# Side-chain swaps in a minibinder against a Pirellulaceae carboxypeptidase regulatory-like domain-containing protein

Target sequence: MFGCLSLGLLLLTGCGGAATGSVEGTVTVNGAPVNGLELEFVPVAGGGSSMGYTANGGKYQLIVGRGNDQIPTGEYKVAIRVFTEDPNLEIPKFKLGPNYAKLEETELRGTVNGGENTINFDLETKK

Starting binder, 65 residues: SQRIEVFLYRVEEAYERSVEKERRKFKEAGLSPEALEEFLKQLAPKFERHAKRMLRRIKEEAAAQ

Predicted structure:
């Protein structure tokens, strides 16, 4: 599929829909933003993980590696678990069940489109 | 794995942010560069111990699949 066409001095035109996008968002648990969570996005079609970590009001941004926030467009399974890279963050007192935390059991999904994506998750713990 | 590579990069970033924060705090308090260096000798091992702990957890989770 071709996106917008840019005219220039070269006759080469190559405009398509973006093949990658960036992802950010917020995670809430029982209605409150939560820091100290890890998100793992894995393409439904297969491929490598992209990771996010919540901080500063439950906000995350996916990255693939150093300086790379671009992931392929498509459908993703999403796992969210209590896990932090920063020993100075206060971690949640609760645990997230395998229906969120394990890739094989997670009910969480995300669709990544070209460009910038905001994908929020509103999770609940069992009582 | 991708999870481990990203995690270690994020630990490095969190450590660097913590050092920068402490440097500003020490400068504002009028504390010497030597006092900062002594404090930082404890900060790096804290992040190293944390990284080792979390890497162990990643490996344990992978083995339980």
């Amino acid at each position: 599929m071709f996106g917008c066409l840019s005219l220039g001095l070269l006759l080469l035109t190559g405009c398509g829909g973006a093949a990658t996008g960036s992802v950010e968002g917020t995670v809430t648990v029982n209605g409150a933003p939560v820091n100290g969570l890890e998100l793992e996005f894995v393409p439904v079609a297969g491929g490598g993980s992209s990771m996010g970590y919540t901080a500063n009001g439950g906000k995350y941004q996916l990255i693939v590696g150093r300086g790379n926030d671009q992931i392929p467009t498509g459908e993703y399974k999403v796992a969210i678990r209590v896990f932090t890279e920063d020993p100075n963050l206060e971690i949640p007192k609760f645990k997230l069940g395998p229906n969120y935390a394990k890739l094989e059991e997670t009910e969480l999904r995300g669709t990544v489109n070209g460009g910038e994506n905001t994908i929020n998750f509103d999770l609940e713990t069992k009582k | 794995s991708q999870r481990i590579e990203v995690f270690l990069y994020r630990v490095e970033e969190a450590y660097e942010r913590s050092v920068e924060k402490e440097r500003r705090k020490f400068k504002e308090a009028g504390l010497s560069p030597e006092a900062l260096e002594e404090f930082l000798k404890q900060l790096a091992p804290k992040f190293e111990r944390h990284a080792k702990r979390m890497l162990r957890r990643i490996k344990e989770e992978a083995a339980a699949q």

The site spans target strand residues, including E38, M51, Y53 and R81, and loops that include I63 to R66 and F83 to N88. The binder's first helix lies across target M51, I63 and V64 and forms salt bridges with target E38, R66 and E85. Its second helix follows the target from V82 to N88.

All structures and outcomes here are model predictions, and real binding may differ. Each variant is built from the running best and compared with it. Swaps are always in the binder, and residues are the binder's unless assigned to the target.

## Q to N at position 2, R to K at position 3

This variant comes out far behind in the prediction, with no reliable placement. Q2 hydrogen-bonds to the backbone of target V64, and R3 forms a salt bridge with target E38. Both replacements keep similar chemistry but are shorter, so reach may matter.

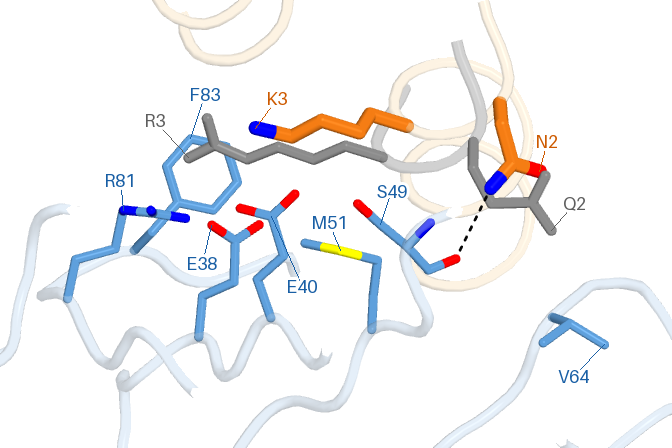
Q to N at position 2 and R to K at position 3 near target E38, M51 and V64, with old side chains gray, new ones orange and target residues blue. In every panel, a dashed line is a polar contact in that particular model; the text counts only contacts that most of the models share.

## E to A at position 12, A to K at position 14, H to K at position 50

The modelled interaction gets much weaker, and the binder's position becomes uncertain. Alanine cannot keep E12's salt bridge with target R66. Long, charged lysines replace A14, which rests against target D86, and H50, which hydrogen-bonds to the backbone of target T84. Any of these swaps could be responsible.

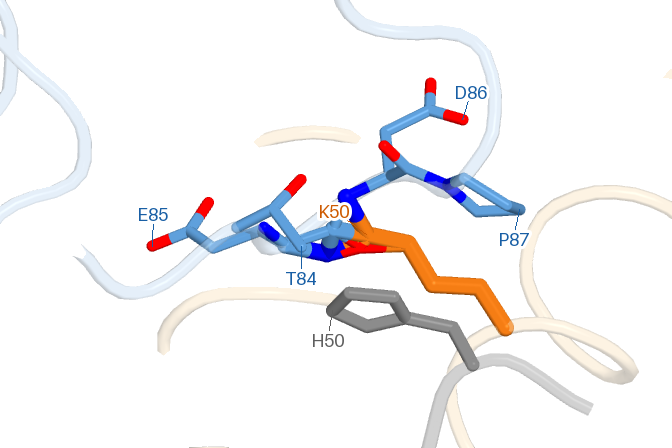
H to K at position 50, beside target T84 to P87.

## R to D at position 3, M to S at position 54, R to M at position 57

The prediction puts this variant far behind and cannot dock it reliably. Aspartate would face target E38 with a like charge. On the second helix, serine offers target F83 less nonpolar surface, and methionine lacks the group R57 uses to hydrogen-bond to the backbone of target V82.

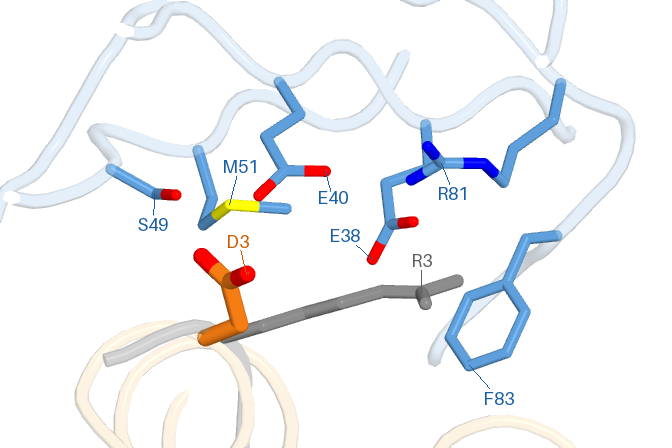
R to D at position 3, overlaid on the earlier pose near target E38 and R81.

## R to D at position 3, E to D at position 12

Again the modelled interaction is much weaker, with no dependable pose. The second helix is unchanged this time, but two salt bridges are at risk: D3 has the wrong charge for target E38, and D12 may be too short for target R66.

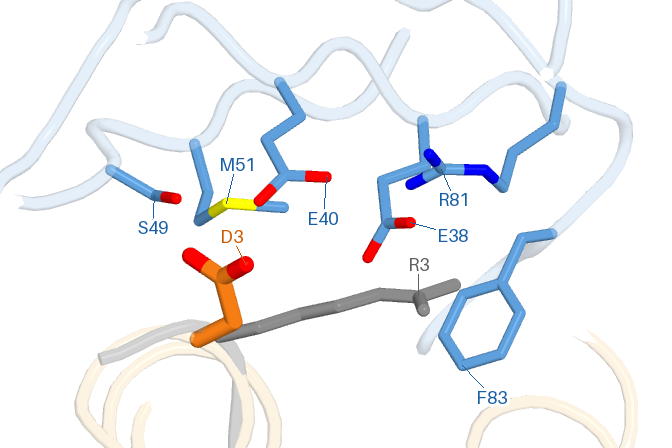
R to D at position 3, superimposed on the earlier pose beside target E38, E40 and M51.

## V to I at position 6, R to M at position 10

This variant comes out ahead in the prediction and becomes the running best. I6 keeps valine's contacts with target M51, I63 and V64 while adding a carbon. M10 gives up the salt bridge with target E85 but still lies against that residue and target Y53 and I63.

Nearby, Q2 gains contact with target G48 and a hydrogen bond to the backbone of target S49, while F7 reaches target Y53. A better nonpolar fit may outweigh the lost charge pair, though neither swap can be credited alone.

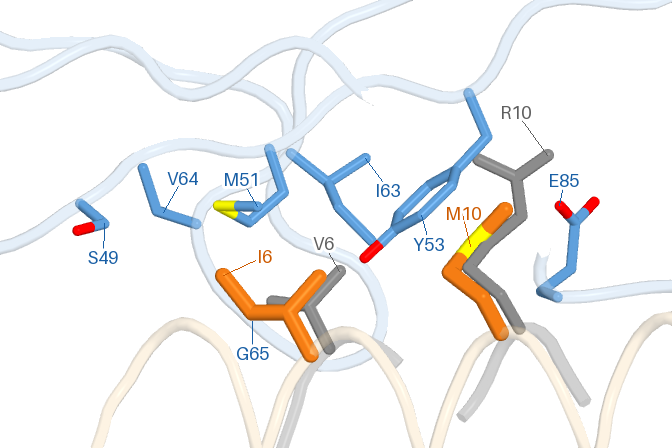
V to I at position 6 and R to M at position 10, among target M51, Y53, I63, V64 and E85.

## R to L at position 3, A to Q at position 14

Against the new running best, the modelled interaction weakens sharply and the pose is unresolved. Leucine could suit target M51 but cannot pair with target E38. Glutamine may crowd the spot where the small A14 meets target D86.

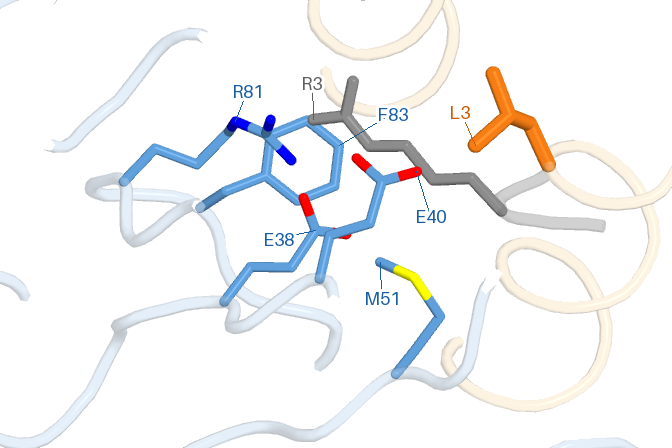
R to L at position 3, laid onto the earlier pose near target E38 and M51.

## Y to Q at position 9, M to D at position 54

These swaps leave the design far behind in the prediction, without a trustworthy placement. The Y9 ring rests against target I63 and R66, and M54 against target F83. Polar replacements probably cover these surfaces poorly, especially a charged aspartate beside an aromatic ring.

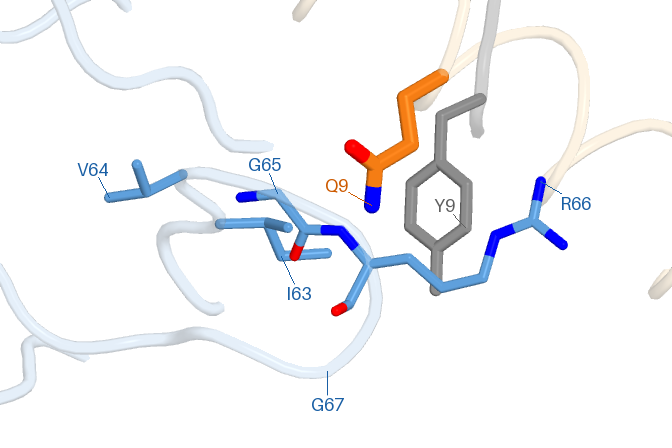
Y to Q at position 9, alongside target I63 to G67.

## R to L at position 3, Y to L at position 9, Q to M at position 65

A much weaker modelled interaction results, and no clear binding mode emerges. The salt bridge with target E38 cannot form, and L9 stays nonpolar but lacks tyrosine's flat face. The terminal Q65 only grazes target E104, so its swap seems the least likely cause.

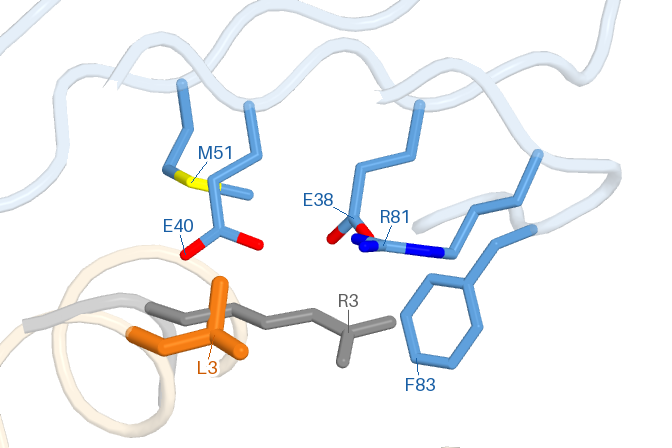
R to L at position 3 in the earlier pose, with target E38, M51 and R81.

## F to E at position 47, R to V at position 57

The variant falls far behind in the prediction, its placement uncertain. F47 lies against target P87, the kind of ring-to-ring contact that glutamate cannot make. Valine's side chain cannot replace R57's hydrogen bond to the backbone of target V82.

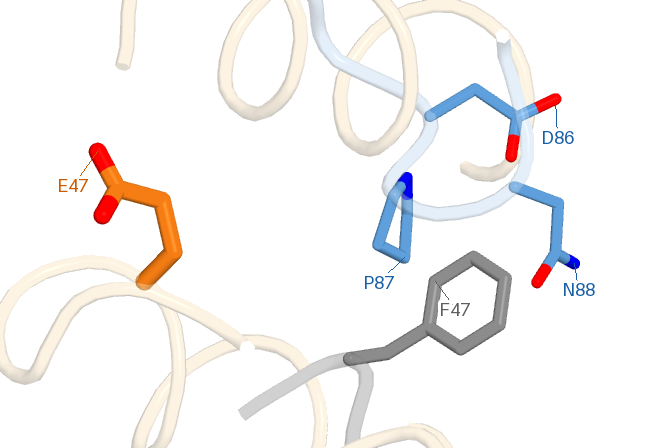
F to E at position 47, overlaid on the earlier pose by target D86, P87 and N88.

## F to H at position 7, F to L at position 47

Here the modelled interaction gets much weaker, and the complex is poorly defined. F7 sits among target Y53, F83 and E85, where histidine would be smaller and more polar. L47 preserves nonpolar character near target P87, but not the ring shape.

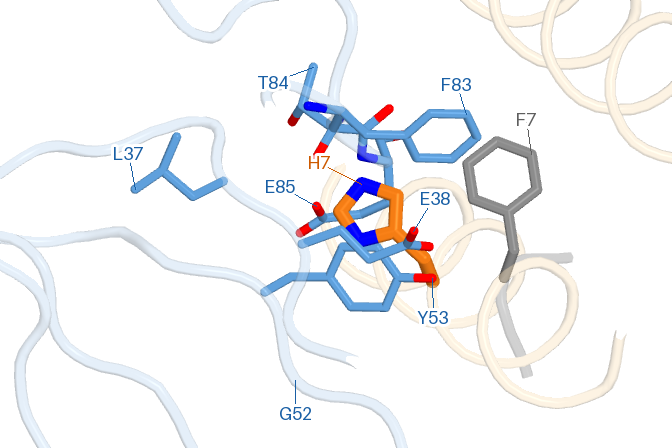
F to H at position 7, placed in the earlier pose among target Y53, F83 and E85.

## R to W at position 3, Y to E at position 9

In the prediction this pair comes out far behind, with no settled pose. Tryptophan brings bulk but no positive charge to target E38. Glutamate could in principle pair with target R66, but it gives up the ring that covers target I63.

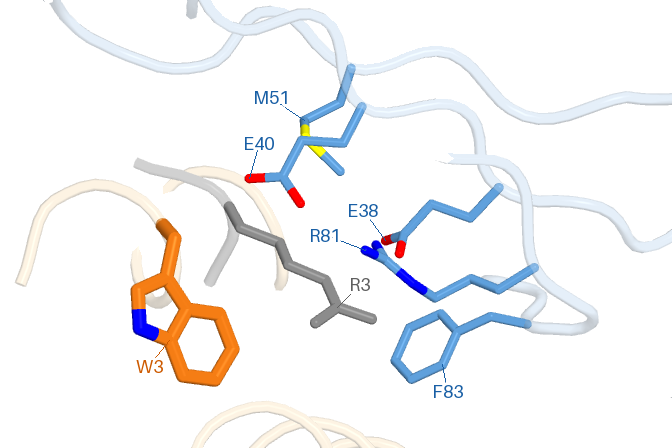
R to W at position 3, superimposed on the earlier pose near target E38, M51 and R81.

## Y to W at position 9, F to V at position 47

The modelled interaction becomes much weaker, and docking is unreliable. Tryptophan stays aromatic but may fit differently against target I63 and R66. Valine may be too short to reach target P87 as F47 does.

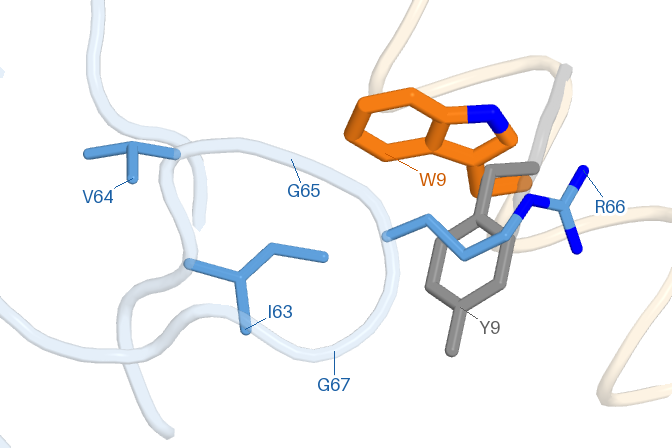
Y to W at position 9, laid onto the earlier pose beside target I63 and R66.

## R to L at position 3, Y to D at position 9

This combination also lands far behind in the prediction and cannot be placed with confidence. It removes both the charge partner of target E38 and the aromatic cover of target I63. Any attraction between D9 and target R66 appears not to compensate.

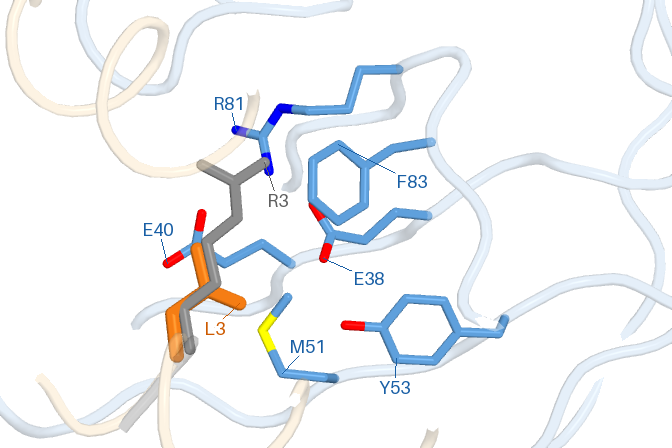
R to L at position 3, overlaid on the earlier pose near target E38, M51 and Y53.

## F to Q at position 7, E to Q at position 12

With these swaps the modelled interaction is much weaker and the pose doubtful. Q7 lacks a ring to set against target Y53 and F83. Q12 keeps glutamate's length but not its charge, ruling out the salt bridge with target R66.

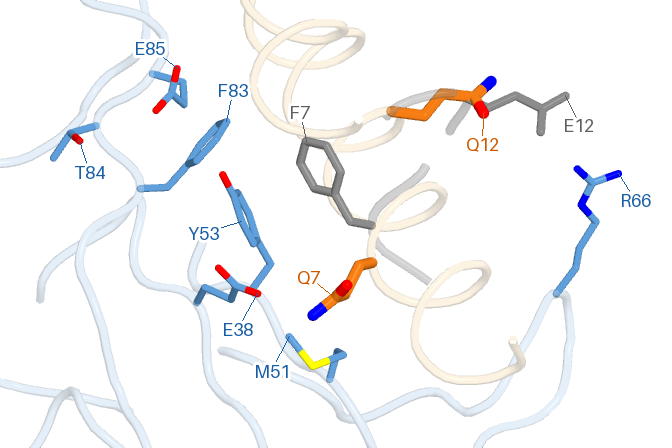
F to Q at position 7 and E to Q at position 12, with target Y53, R66, F83 and E85.

## I to V at position 6, M to W at position 10, E to D at position 12

The variant comes out far behind in the prediction, although it still docks. V6 only brushes target M51, Y53, I63 and V64. W10 meets target Y53 and I63 but loses target E85, and D12 makes no lasting contact. Q2 also loses target G48, and R3 no longer lies against target R81.

Valine sat snugly here in the starting design, so the bulky tryptophan may be holding the helix away from the target.

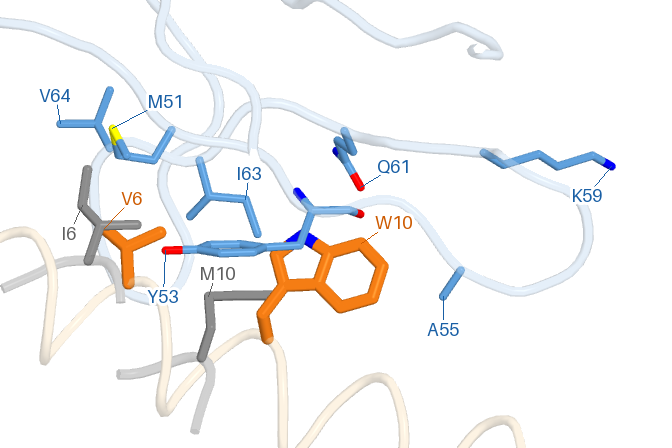
I to V at position 6 and M to W at position 10, near target M51, Y53, I63 and V64.

## M to R at position 10, V to S at position 11, E to R at position 20

The modelled interaction weakens greatly, leaving no credible pose. R10 restores a residue that docked well in the starting design, so it is unlikely to be the whole cause. Serine removes V11's nonpolar contact with target E85 and may destabilize the helix. E20 has no steady contact to explain any effect of its charge reversal.

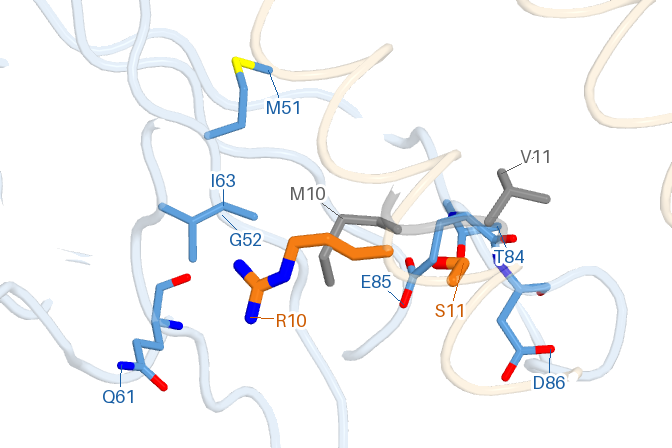
M to R at position 10 and V to S at position 11, laid onto the earlier pose near target I63 and E85.

## R to Y at position 3, Q to R at position 65

Far behind in the prediction, this variant nonetheless keeps a defined pose. Y3 trades the salt bridge with target E38 for a hydrogen bond and lies against target E40 and M51. R65 comes close to the like charge of target R81. The lost charge pair or the added repulsion may explain the drop, despite a new hydrogen bond from Y9 to the backbone of target G67.

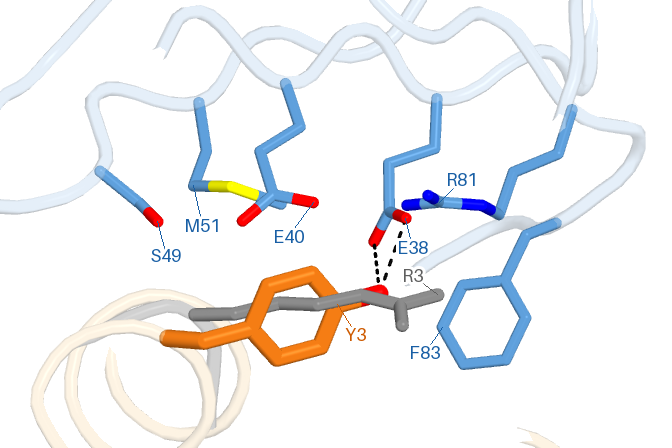
R to Y at position 3, beside target E38, E40, M51 and R81.

## V to H at position 11, A to E at position 29, P to G at position 45

The modelled interaction gets stronger, and this variant becomes the running best. Where V11 simply rested against target E85, H11 hydrogen-bonds to its backbone. F47 gains contact with target N88, while F7 loses target Y53 and R17 loses a salt bridge with target E85.

Positions 29 and 45 make no steady target contact before or after, though removing proline could change how the second helix sits. The new hydrogen bond is a plausible contributor, but its effect is not isolated.

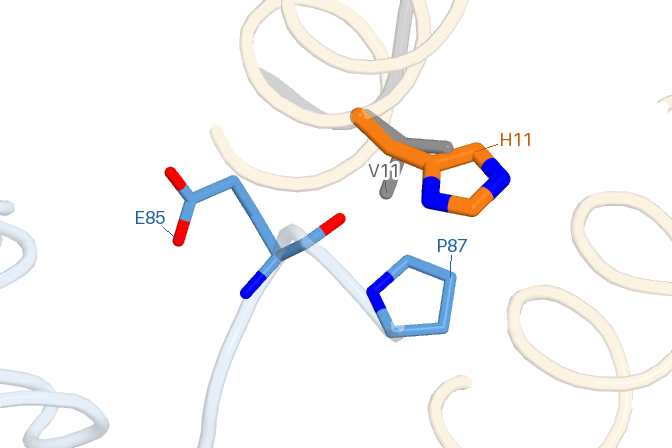
V to H at position 11, next to target E85 and P87.

## The final design

The best design overall carries I6, M10, H11, E29 and G45. It comes out ahead of the start in the prediction, with a confidently modelled interface.

Final sequence: SQRIEIFLYMHEEAYERSVEKERRKFKEEGLSPEALEEFLKQLAGKFERHAKRMLRRIKEEAAAQ

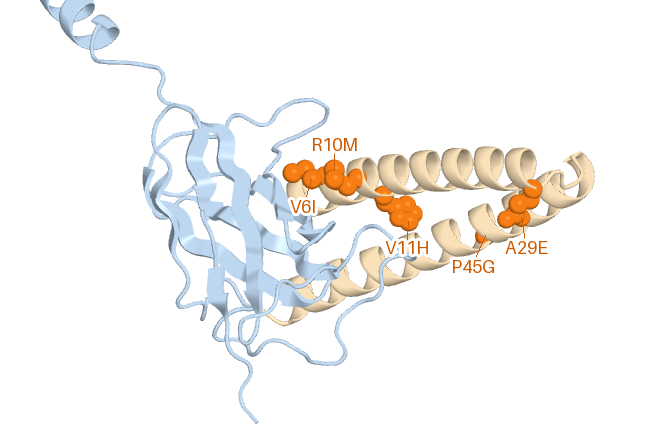
The final complex, with the target pale blue, the binder pale orange and side chains that differ from the start as orange spheres.

## What the predictions favor

Every variant combines swaps, so preferences at single positions are inferences. On the first helix, the predictions favor nonpolar I6 and flexible M10 over the target patch of M51, Y53, I63 and V64. These are flanked by aromatic F7 against target F83 and Y9 against target I63 and R66. R3 supplies a positive partner for target E38, and every variant replacing it falls far behind, even though the arginine lies near target R81. E12 also appears worth keeping, although its salt bridge with target R66 is not among the final contacts.

Elsewhere, polar side chains hydrogen-bond to the target's backbone: Q2 to S49, H11 to E85, H50 to T84 and R57 to V82. S18 and K46 hydrogen-bond to target N88. The small A14 sits against target D86, F47 covers target P87, and nonpolar M54 and I58 cover target F83.

The predictions argue against removing the charge at position 3, replacing the aromatics at 7, 9 and 47, placing bulky residues at 10 or 14, and putting short polar residues at 54. Even chemically similar swaps appear in variants that fall far behind, so side-chain length and shape seem to matter alongside charge.